Interviewer: What is the target?

Designer: It is a DUF6263 family protein from Sphingobacterium, and the sequence used may be just one domain of it. DUF marks a domain of unknown function. The binder is a nanobody, a single antibody domain that usually makes contact through three loops, CDR1, CDR2 and CDR3.

Interviewer: Here are both starting sequences.
Target: MEKMFTTQYPDYAIAPGESWTEENELPEFNAVAKTTYTFVEKNNQGYKFNISGSVIDNEGKTVGETKGYTISDPKTLLTIYTQSETDLEVSGAKLKTSMELKKL
Starting nanobody: QVQLQESGGGLVQAGGSLRLSCAASGSTSSILVMGWYRQAPGKEREFVAAIDRTGTTNYADSVKGRFTISRDNAKNTVYLQMNSLKPEDTAVYYCAVRFFHNILKAYWGQGTQVTVSS

Predicted starting complex, target first:
């Protein structure tokens, strides 16, 4: 099993304003995605995290950016809701896409 | 919502050739790139080759010059021609796709076994 593209949180308590970064290889594009999650607050829906990400090619050029947020269940840390928007310049095209995920 | 079906694996002697196929069906309209990974026993899954919708290809260094990836856009099918096979190429080969809407997530097929005997 590959270690994860889905790990979003550290295994310890985190204070508002604290952040962590994940890297994900994208060998199909000779690029790496770097995603920073920042804890914003616990609200009446759960833990809110801001998402800020960059996709950087093997020459160090930024070819994509993502911004958004997620809300996670404070007991299980599973995602309840996420919304993000991504700008990409890959495969010869400029793309803007958005994603919204809600728990079943 | 995408389904990936691999075929073409099997047993072959060193120096031989195999051609793998992966057909994508279902929600295929936003596929950005299709490719192959492989996993040998006791090792982590590794990238082999990919081709994007413009025909641009990328290969792992270990297979350059021996493997060729190609795509039939009309059939949403990717092919991996594997020549000059070595015992080190023995692995389960997985078809993988990434979509425009979430390039961090790869979707995988069930895998097909390639075994290269010396």
């Amino acid at each position: 099993m590959e270690k994860m593209f889905t790990t979003q949180y550290p295994d310890y308590a985190i204070a508002p304003g604290e952040s962590w970064t994940e890297e994900n290889e994208l060998p199909e594009f000779n690029a790496v995605a770097k995603t920073t999650y920042t804890f914003v607050e616990k609200n009446n829906q759960g833990y809110k995290f801001n998402i800020s990400g960059s996709v950087i090619d093997n020459e160090g050029k930024t070819v994509g950016e993502t911004k958004g947020y997620t809300i996670s269940d404070p007991k299980t840390l599973l995602t309840i809701y996420t919304q993000s928007e991504t700008d990409l310049e890959v495969s010869g095209a400029k793309l803007k896409t958005s994603m919204e995920l809600k728990k079943l | 919502q995408v389904q990936l079906q691999e075929s073409g694996g099997g047993l072959v002697q060193a120096g031989g050739s195999l051609r793998l196929s992966c057909a994508a069906s279902g929600s295929t309209s936003s596929i950005l790139v299709m490719g192959w990974y492989r996993q040998a026993p006791g090792k982590e899954r590794e990238f082999v080759a990919a081709i994007d919708r413009t025909g641009t290809t990328n290969y792992a260094d270990s297979v350059k010059g021996r493997f060729t990836i190609s795509r039939d856009n009309a059939k949403n099918t990717v092919y991996l021609q594997m020549n000059s096979l070595k015992p080190e190429d023995t692995a389960v080969y997985y078809c993988a796709v990434r979509f425009f809407h979430n390039i961090l997530k790869a979707y995988w097929g069930q895998g097909t076994q390639v075994t290269v005997s010396s």

Interviewer: Where does the nanobody sit?

Designer: In the starting model it covers a patch of strands and loops on the target. Greasy residues such as the target's Leu26, Phe29, Leu88, Val90 and Leu95 lie close to an acidic one, Glu28. Binder residues are counted straight along the chain, not in an antibody numbering scheme. No laboratory measurement stands behind anything here: the structures and the effects of mutations are all computed.

Interviewer: The first step is R98N, in CDR3. What does it do?

Designer: It is expected to reduce affinity, by a large margin, so the starting design remains the running best. The binder's Arg98 lies against the target's Leu26 and Glu28 and forms a salt bridge with Glu28. With Asn98 the model no longer settles on a reliable placement, so there are no new contacts to compare. A likely reason is charge: asparagine is neutral and cannot replace the salt bridge.

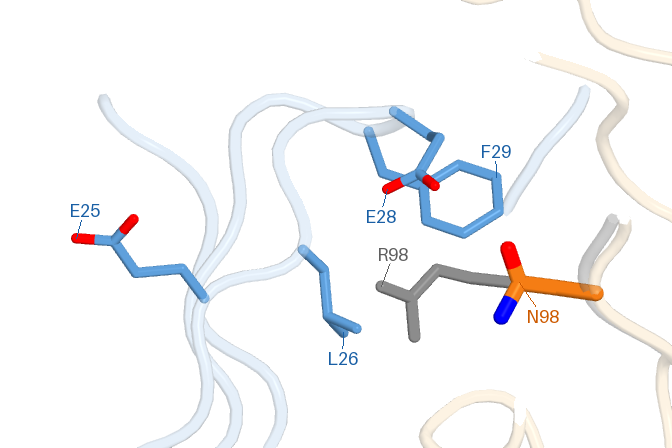
R98N laid onto the earlier design's pose, with the old side chain in gray, the new one in orange and the target's Glu25, Leu26, Glu28 and Phe29 in blue. These views use one predicted model apiece and draw its polar contacts as dashes; a bond that most other predictions lack is treated as absent in the text.

Interviewer: The next step puts a greasy side chain at the same place, R98L. How does that fare?

Designer: This one is disfavored by the calculation too, and Arg98 stays. Again the model gives no dependable placement. Leucine could in principle suit the target's Leu26, but it has no charge to offer Glu28, which probably matters more here.

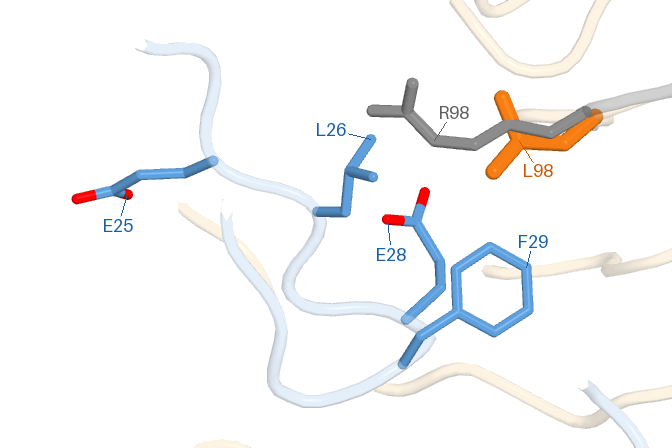
R98L laid onto the earlier design's pose, near the target's Glu25, Leu26, Glu28 and Phe29.

Interviewer: Further along CDR3, I103F swaps one greasy residue for a larger, aromatic one. What is the verdict?

Designer: The predicted effect is positive, and Phe103 enters the running best. Ile103 touches the target's Leu26 and Leu88; Phe103 keeps both and adds Val55 and Thr86. The larger ring plausibly covers more of this greasy surface. One contact elsewhere disappears, between the binder's Arg45 and the target's Glu2.

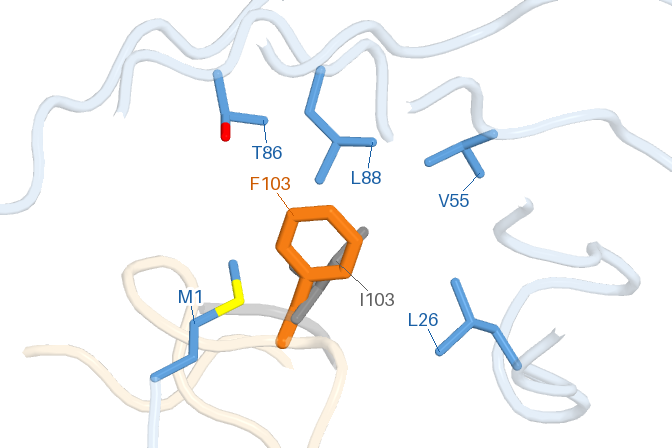
I103F beside the target's Leu26, Val55, Thr86 and Leu88.

Interviewer: Its neighbor changes next: L104T. Does the calculation like it?

Designer: Yes, L104T is favored by the calculation, and Thr104 is carried forward. Leu104 only grazes the target, at Asn24, Leu26, Ala33 and Thr35, whereas Thr104 sits firmly against Asn24. A smaller, more polar side chain may simply be a better companion for asparagine. Other contacts shift as well: the binder's Asp52 now reaches Val90 and its Thr56 reaches Ser91, while Phe103 lets go of Leu88.

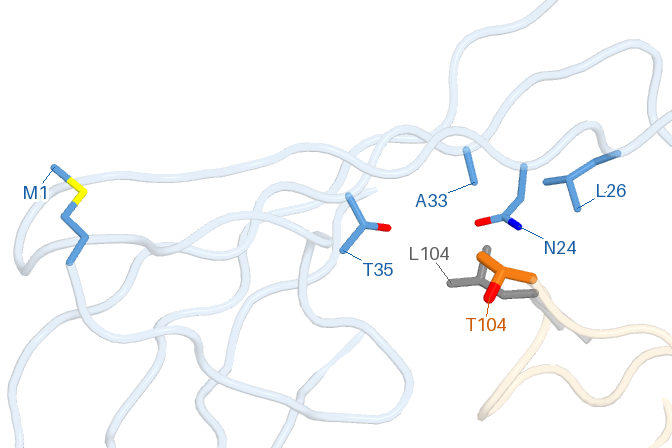
L104T near the target's Asn24, Leu26, Ala33 and Thr35.

Interviewer: Back to position 103, with F103M. What happens?

Designer: The mutation is expected to hurt, so Phe103 stays. Methionine still finds Val55 and picks up the target's Phe29 and Leu88, but it gives up Leu26 and Thr86. Counting neighbors doesn't settle the matter. Perhaps the aromatic ring suits this spot better than a flexible chain.

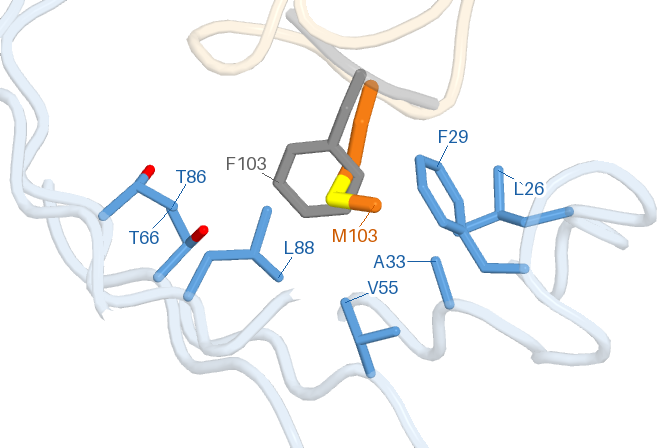
F103M beside the target's Leu26, Phe29, Val55, Thr86 and Leu88.

Interviewer: Now CDR2, where A50R replaces a very small residue with a long, charged one. How does it do?

Designer: The predicted effect is strongly negative, and the running best is unchanged. Ala50 rests against the target's Glu28. Arginine has the right charge for that neighbor, yet the model finds no trustworthy arrangement for the complex. Size is the likelier problem, since alanine is so much smaller.

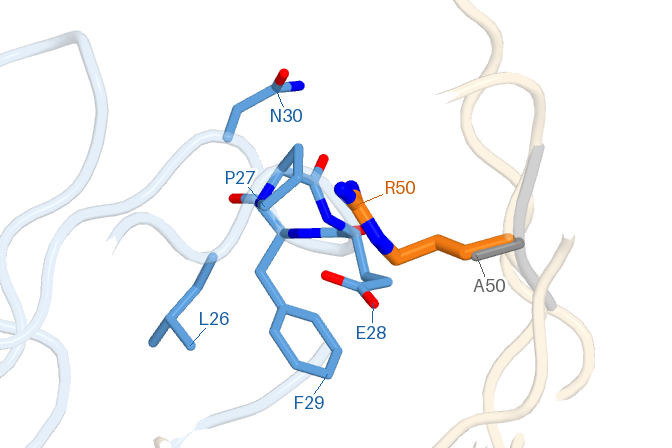
A50R laid onto the earlier design's pose, near the target's Leu26, Pro27, Glu28, Phe29 and Asn30.

Interviewer: R98Y returns to the CDR3 arginine, this time with an aromatic residue that can also hydrogen-bond. Does that serve?

Designer: R98Y is expected to reduce affinity sharply, and Arg98 stays once more. In the running best, its side chain also hydrogen-bonds to the backbone of the target's Glu25, besides touching Leu26 and pairing with Glu28. Tyrosine leaves the model without a dependable pose. It carries no positive charge, the same shortcoming that asparagine and leucine have here.

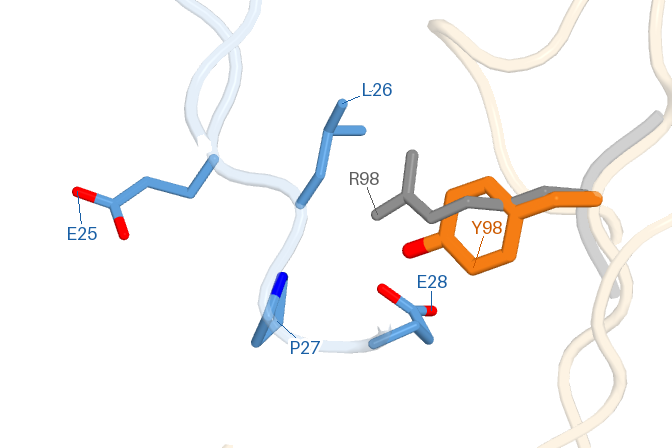
R98Y laid onto the earlier design's pose, near the target's Glu25, Leu26, Pro27 and Glu28.

Interviewer: In CDR1, L32R trades a greasy residue for a charged one. What is the effect?

Designer: It is expected to hurt badly, so Leu32 remains. Leu32 lies on the target's Phe29, and the arginine version yields no reliable placement. A charged side chain is probably a poor match for such a greasy neighborhood.

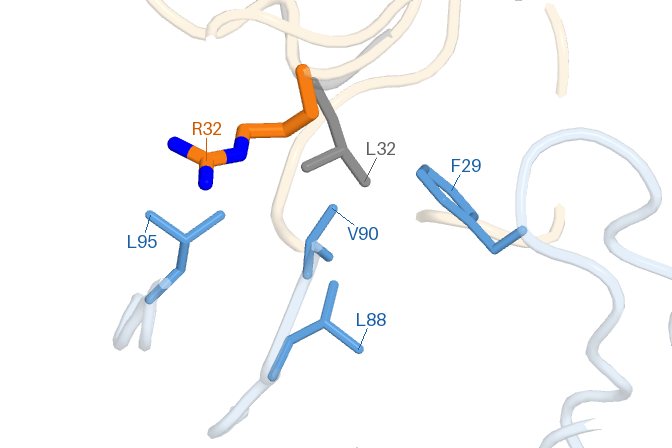
L32R laid onto the earlier design's pose, near the target's Phe29, Leu88, Val90 and Leu95.

Interviewer: The next step is F100L, in CDR3. Is the smaller side chain an advantage or a loss?

Designer: An advantage: F100L is expected to enhance affinity, and Leu100 joins the running best. Phe100 touches only the target's Thr97, while Leu100 meets both Leu95 and Thr97. The binder's Phe103 also regains Leu88. Leucine's more compact shape may fit better here than a ring.

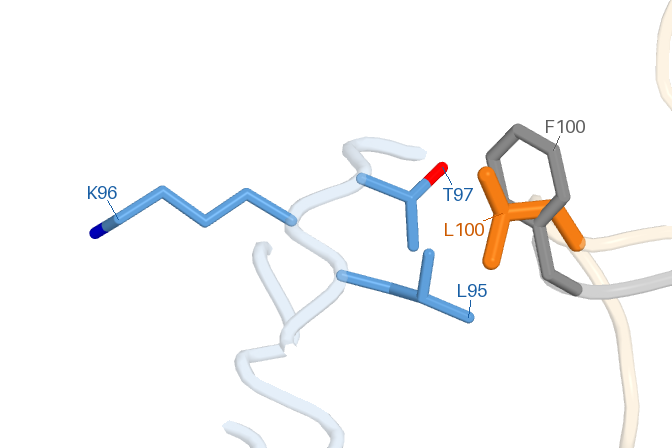
F100L beside the target's Leu95, Lys96 and Thr97.

Interviewer: V33S puts a small polar residue into CDR1. Which way does it go?

Designer: Neither way; the calculation sees essentially no change, and the running best keeps Val33. Valine touches the target's Glu28 and Phe29, while serine keeps only Phe29. That lost contact seems to carry little weight.

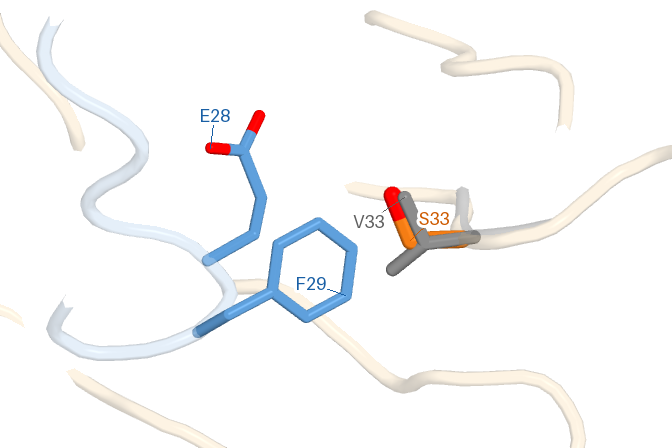
V33S near the target's Glu28 and Phe29.

Interviewer: T104G strips the side chain from the CDR3 threonine. What follows?

Designer: The predicted effect is negative, so Thr104 stays. Its contact with the target's Asn24 fades to a graze of Asn24 and Leu26. Glycine has no side chain to fill the space, which probably explains the drop.

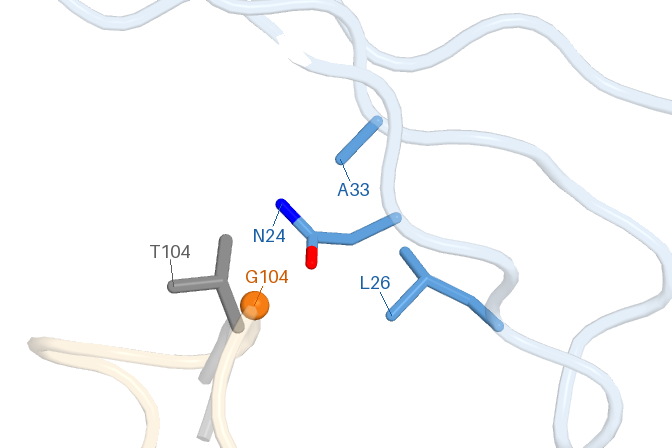
T104G near the target's Asn24, Leu26 and Ala33.

Interviewer: Now three mutations arrive together: L32F in CDR1, N58P in CDR2 and N102Q in CDR3. How does the set fare?

Designer: The set is strongly disfavored by the calculation, and none of it is kept. Phe32 holds the target's Phe29 and Leu88 and adds Leu95, and Gln102 gains Met99 where Asn102 only skims Phe5. At position 58, though, asparagine's hydrogen bonds to Asn30 and to the backbone of Pro27 vanish, leaving Pro58 against Glu28. Proline's side chain cannot hydrogen-bond, so that loss is a suspect, but the step doesn't separate the three.

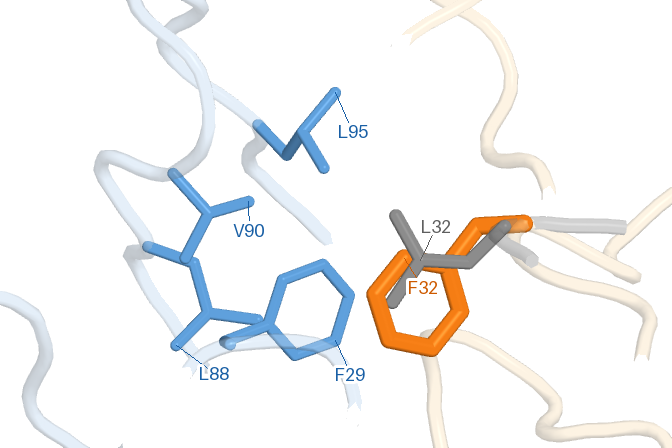
L32F, one of the three mutations, near the target's Phe29, Leu88, Val90 and Leu95.

Interviewer: Another set of three: V33S again, with D52M in CDR2 and F103Y in CDR3. What does the calculation say?

Designer: Together they are expected to help, and all three enter the running best. Ser33 touches the target's Glu28. Asp52 gives up its hydrogen bond to Ser91, and Met52 instead lies across Glu28, Phe29 and Val90. Tyr103 keeps Leu26, Val55 and Thr86, loses Leu88, and adds Ala33 and Thr66, with a hydrogen bond to Thr66. Since V33S alone makes no difference in this same background, the gain more likely involves the other two, but their shares are unknown.

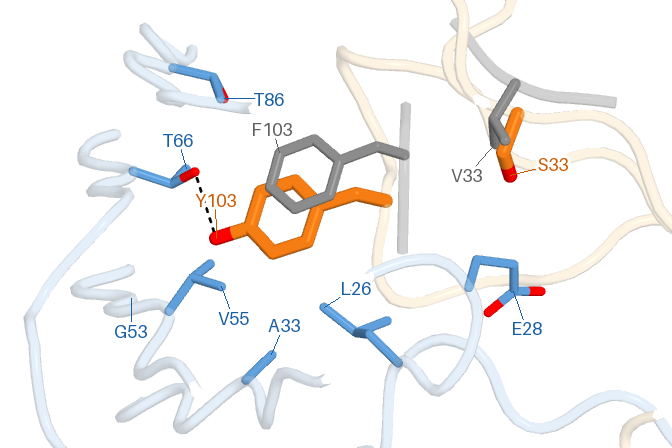
F103Y and V33S near the target's Leu26, Glu28, Ala33, Val55, Thr66 and Thr86.

Interviewer: M52E then tests an acidic residue at that CDR2 position. Does it hold up?

Designer: No, M52E is expected to reduce affinity greatly, and Met52 stays. Glu52 still touches the target's Phe29 and Val90 and gains a hydrogen bond to Ser91, but it loses Glu28. Like charges repel, so an acid this close to Glu28 is probably unwelcome.

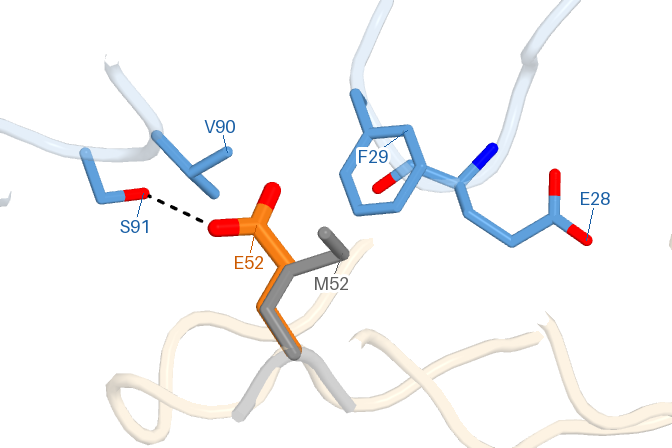
M52E near the target's Glu28, Phe29, Val90 and Ser91.

Interviewer: N58Y comes next, also in CDR2. What does the larger residue do?

Designer: It is expected to hurt, so Asn58 remains. Tyr58 lies against the target's Glu28, Phe29 and Asn30, but asparagine's hydrogen bonds to Asn30 and to the backbone of Pro27 are gone. The broader contact apparently doesn't make up for them.

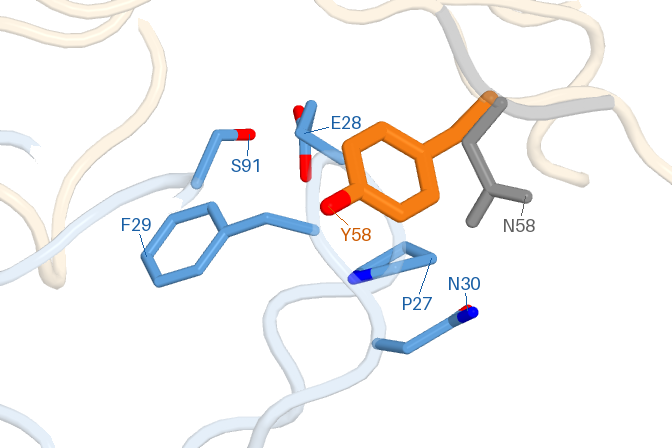
N58Y near the target's Pro27, Glu28, Phe29 and Asn30.

Interviewer: And T54N, a modest swap in the same loop?

Designer: Modest on paper, but the predicted effect is heavily negative, and Thr54 stays. Threonine sits on the target's Val90, while asparagine only brushes Val90 and Ser91. Asparagine is more polar and lacks threonine's methyl group, which may make it a weaker partner for valine. The binder's Thr56 also loses its hydrogen bond to Ser91, and Leu100 loses Leu88.

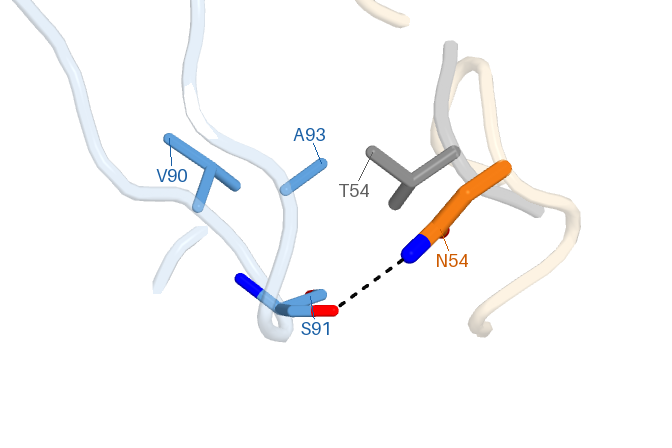
T54N near the target's Val90, Ser91 and Ala93.

Interviewer: L100S puts a small polar residue at the CDR3 leucine. What is the result?

Designer: L100S is strongly disfavored by the calculation, so Leu100 stays. Leucine rests on the target's Leu88, Leu95 and Thr97; serine only skims them. It is probably too small and too polar for this greasy patch. The binder's Leu32 also loses Leu88, and its Thr54 loses Val90.

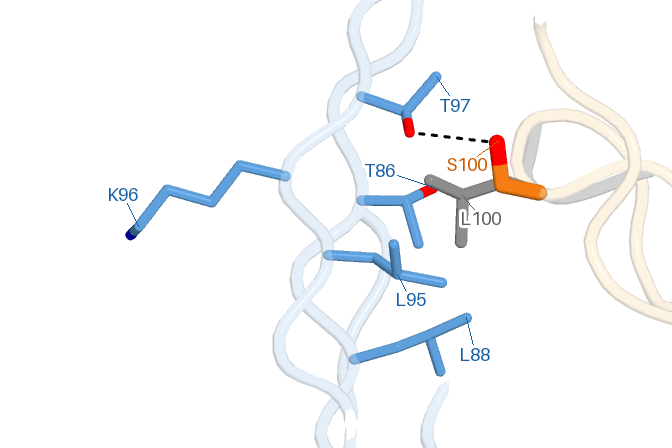
L100S near the target's Thr86, Leu88, Leu95 and Thr97.

Interviewer: Which design stands at the end?

Designer: The one carrying V33S, D52M, F100L, I103Y and L104T relative to the start. It is predicted to bind far better than the starting design, though the modelled interface earns only moderate confidence.
Final nanobody: QVQLQESGGGLVQAGGSLRLSCAASGSTSSILSMGWYRQAPGKEREFVAAIMRTGTTNYADSVKGRFTISRDNAKNTVYLQMNSLKPEDTAVYYCAVRFLHNYTKAYWGQGTQVTVSS

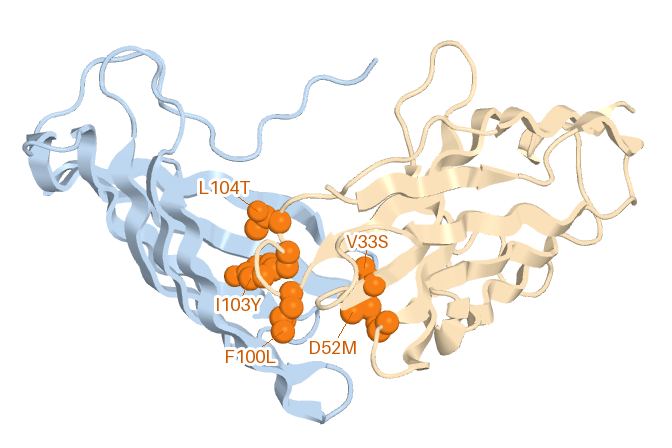
The whole final complex, with the target in pale blue, the binder in pale orange and the side chains that differ from the start as orange spheres.

Interviewer: So what does this target want from a binder?

Designer: The predictions favor a positive charge facing the target's Glu28. Arg98 fills that role, and asparagine, leucine and tyrosine all do worse there. Nearby, small Ala50 is preferred to arginine, so the right charge in the wrong place is no help.

Around that anchor, the greasy surface calls for well-fitted side chains. Leucine is favored at position 100 over both phenylalanine and serine. Position 103 favors an aromatic: phenylalanine beats isoleucine and methionine, and tyrosine appears in a set that improves further. Leu32 should not become arginine; phenylalanine there is unresolved, because it was only tried within a losing set. Met52 looks useful, with the same caution about a combined step, while glutamate there is clearly disfavored.

The polar positions need just as much care. Asn58 is best kept for its hydrogen bonds, since tyrosine loses them and is predicted to be worse. Thr54 is preferred to asparagine beside Val90, and Thr104 to both leucine and glycine beside Asn24. Position 33 appears tolerant, with valine and serine about equal. What to avoid, then, is losing the charge at 98, placing an acid at 52, crowding position 50, or putting small or charged polar residues where leucine meets the greasy patch.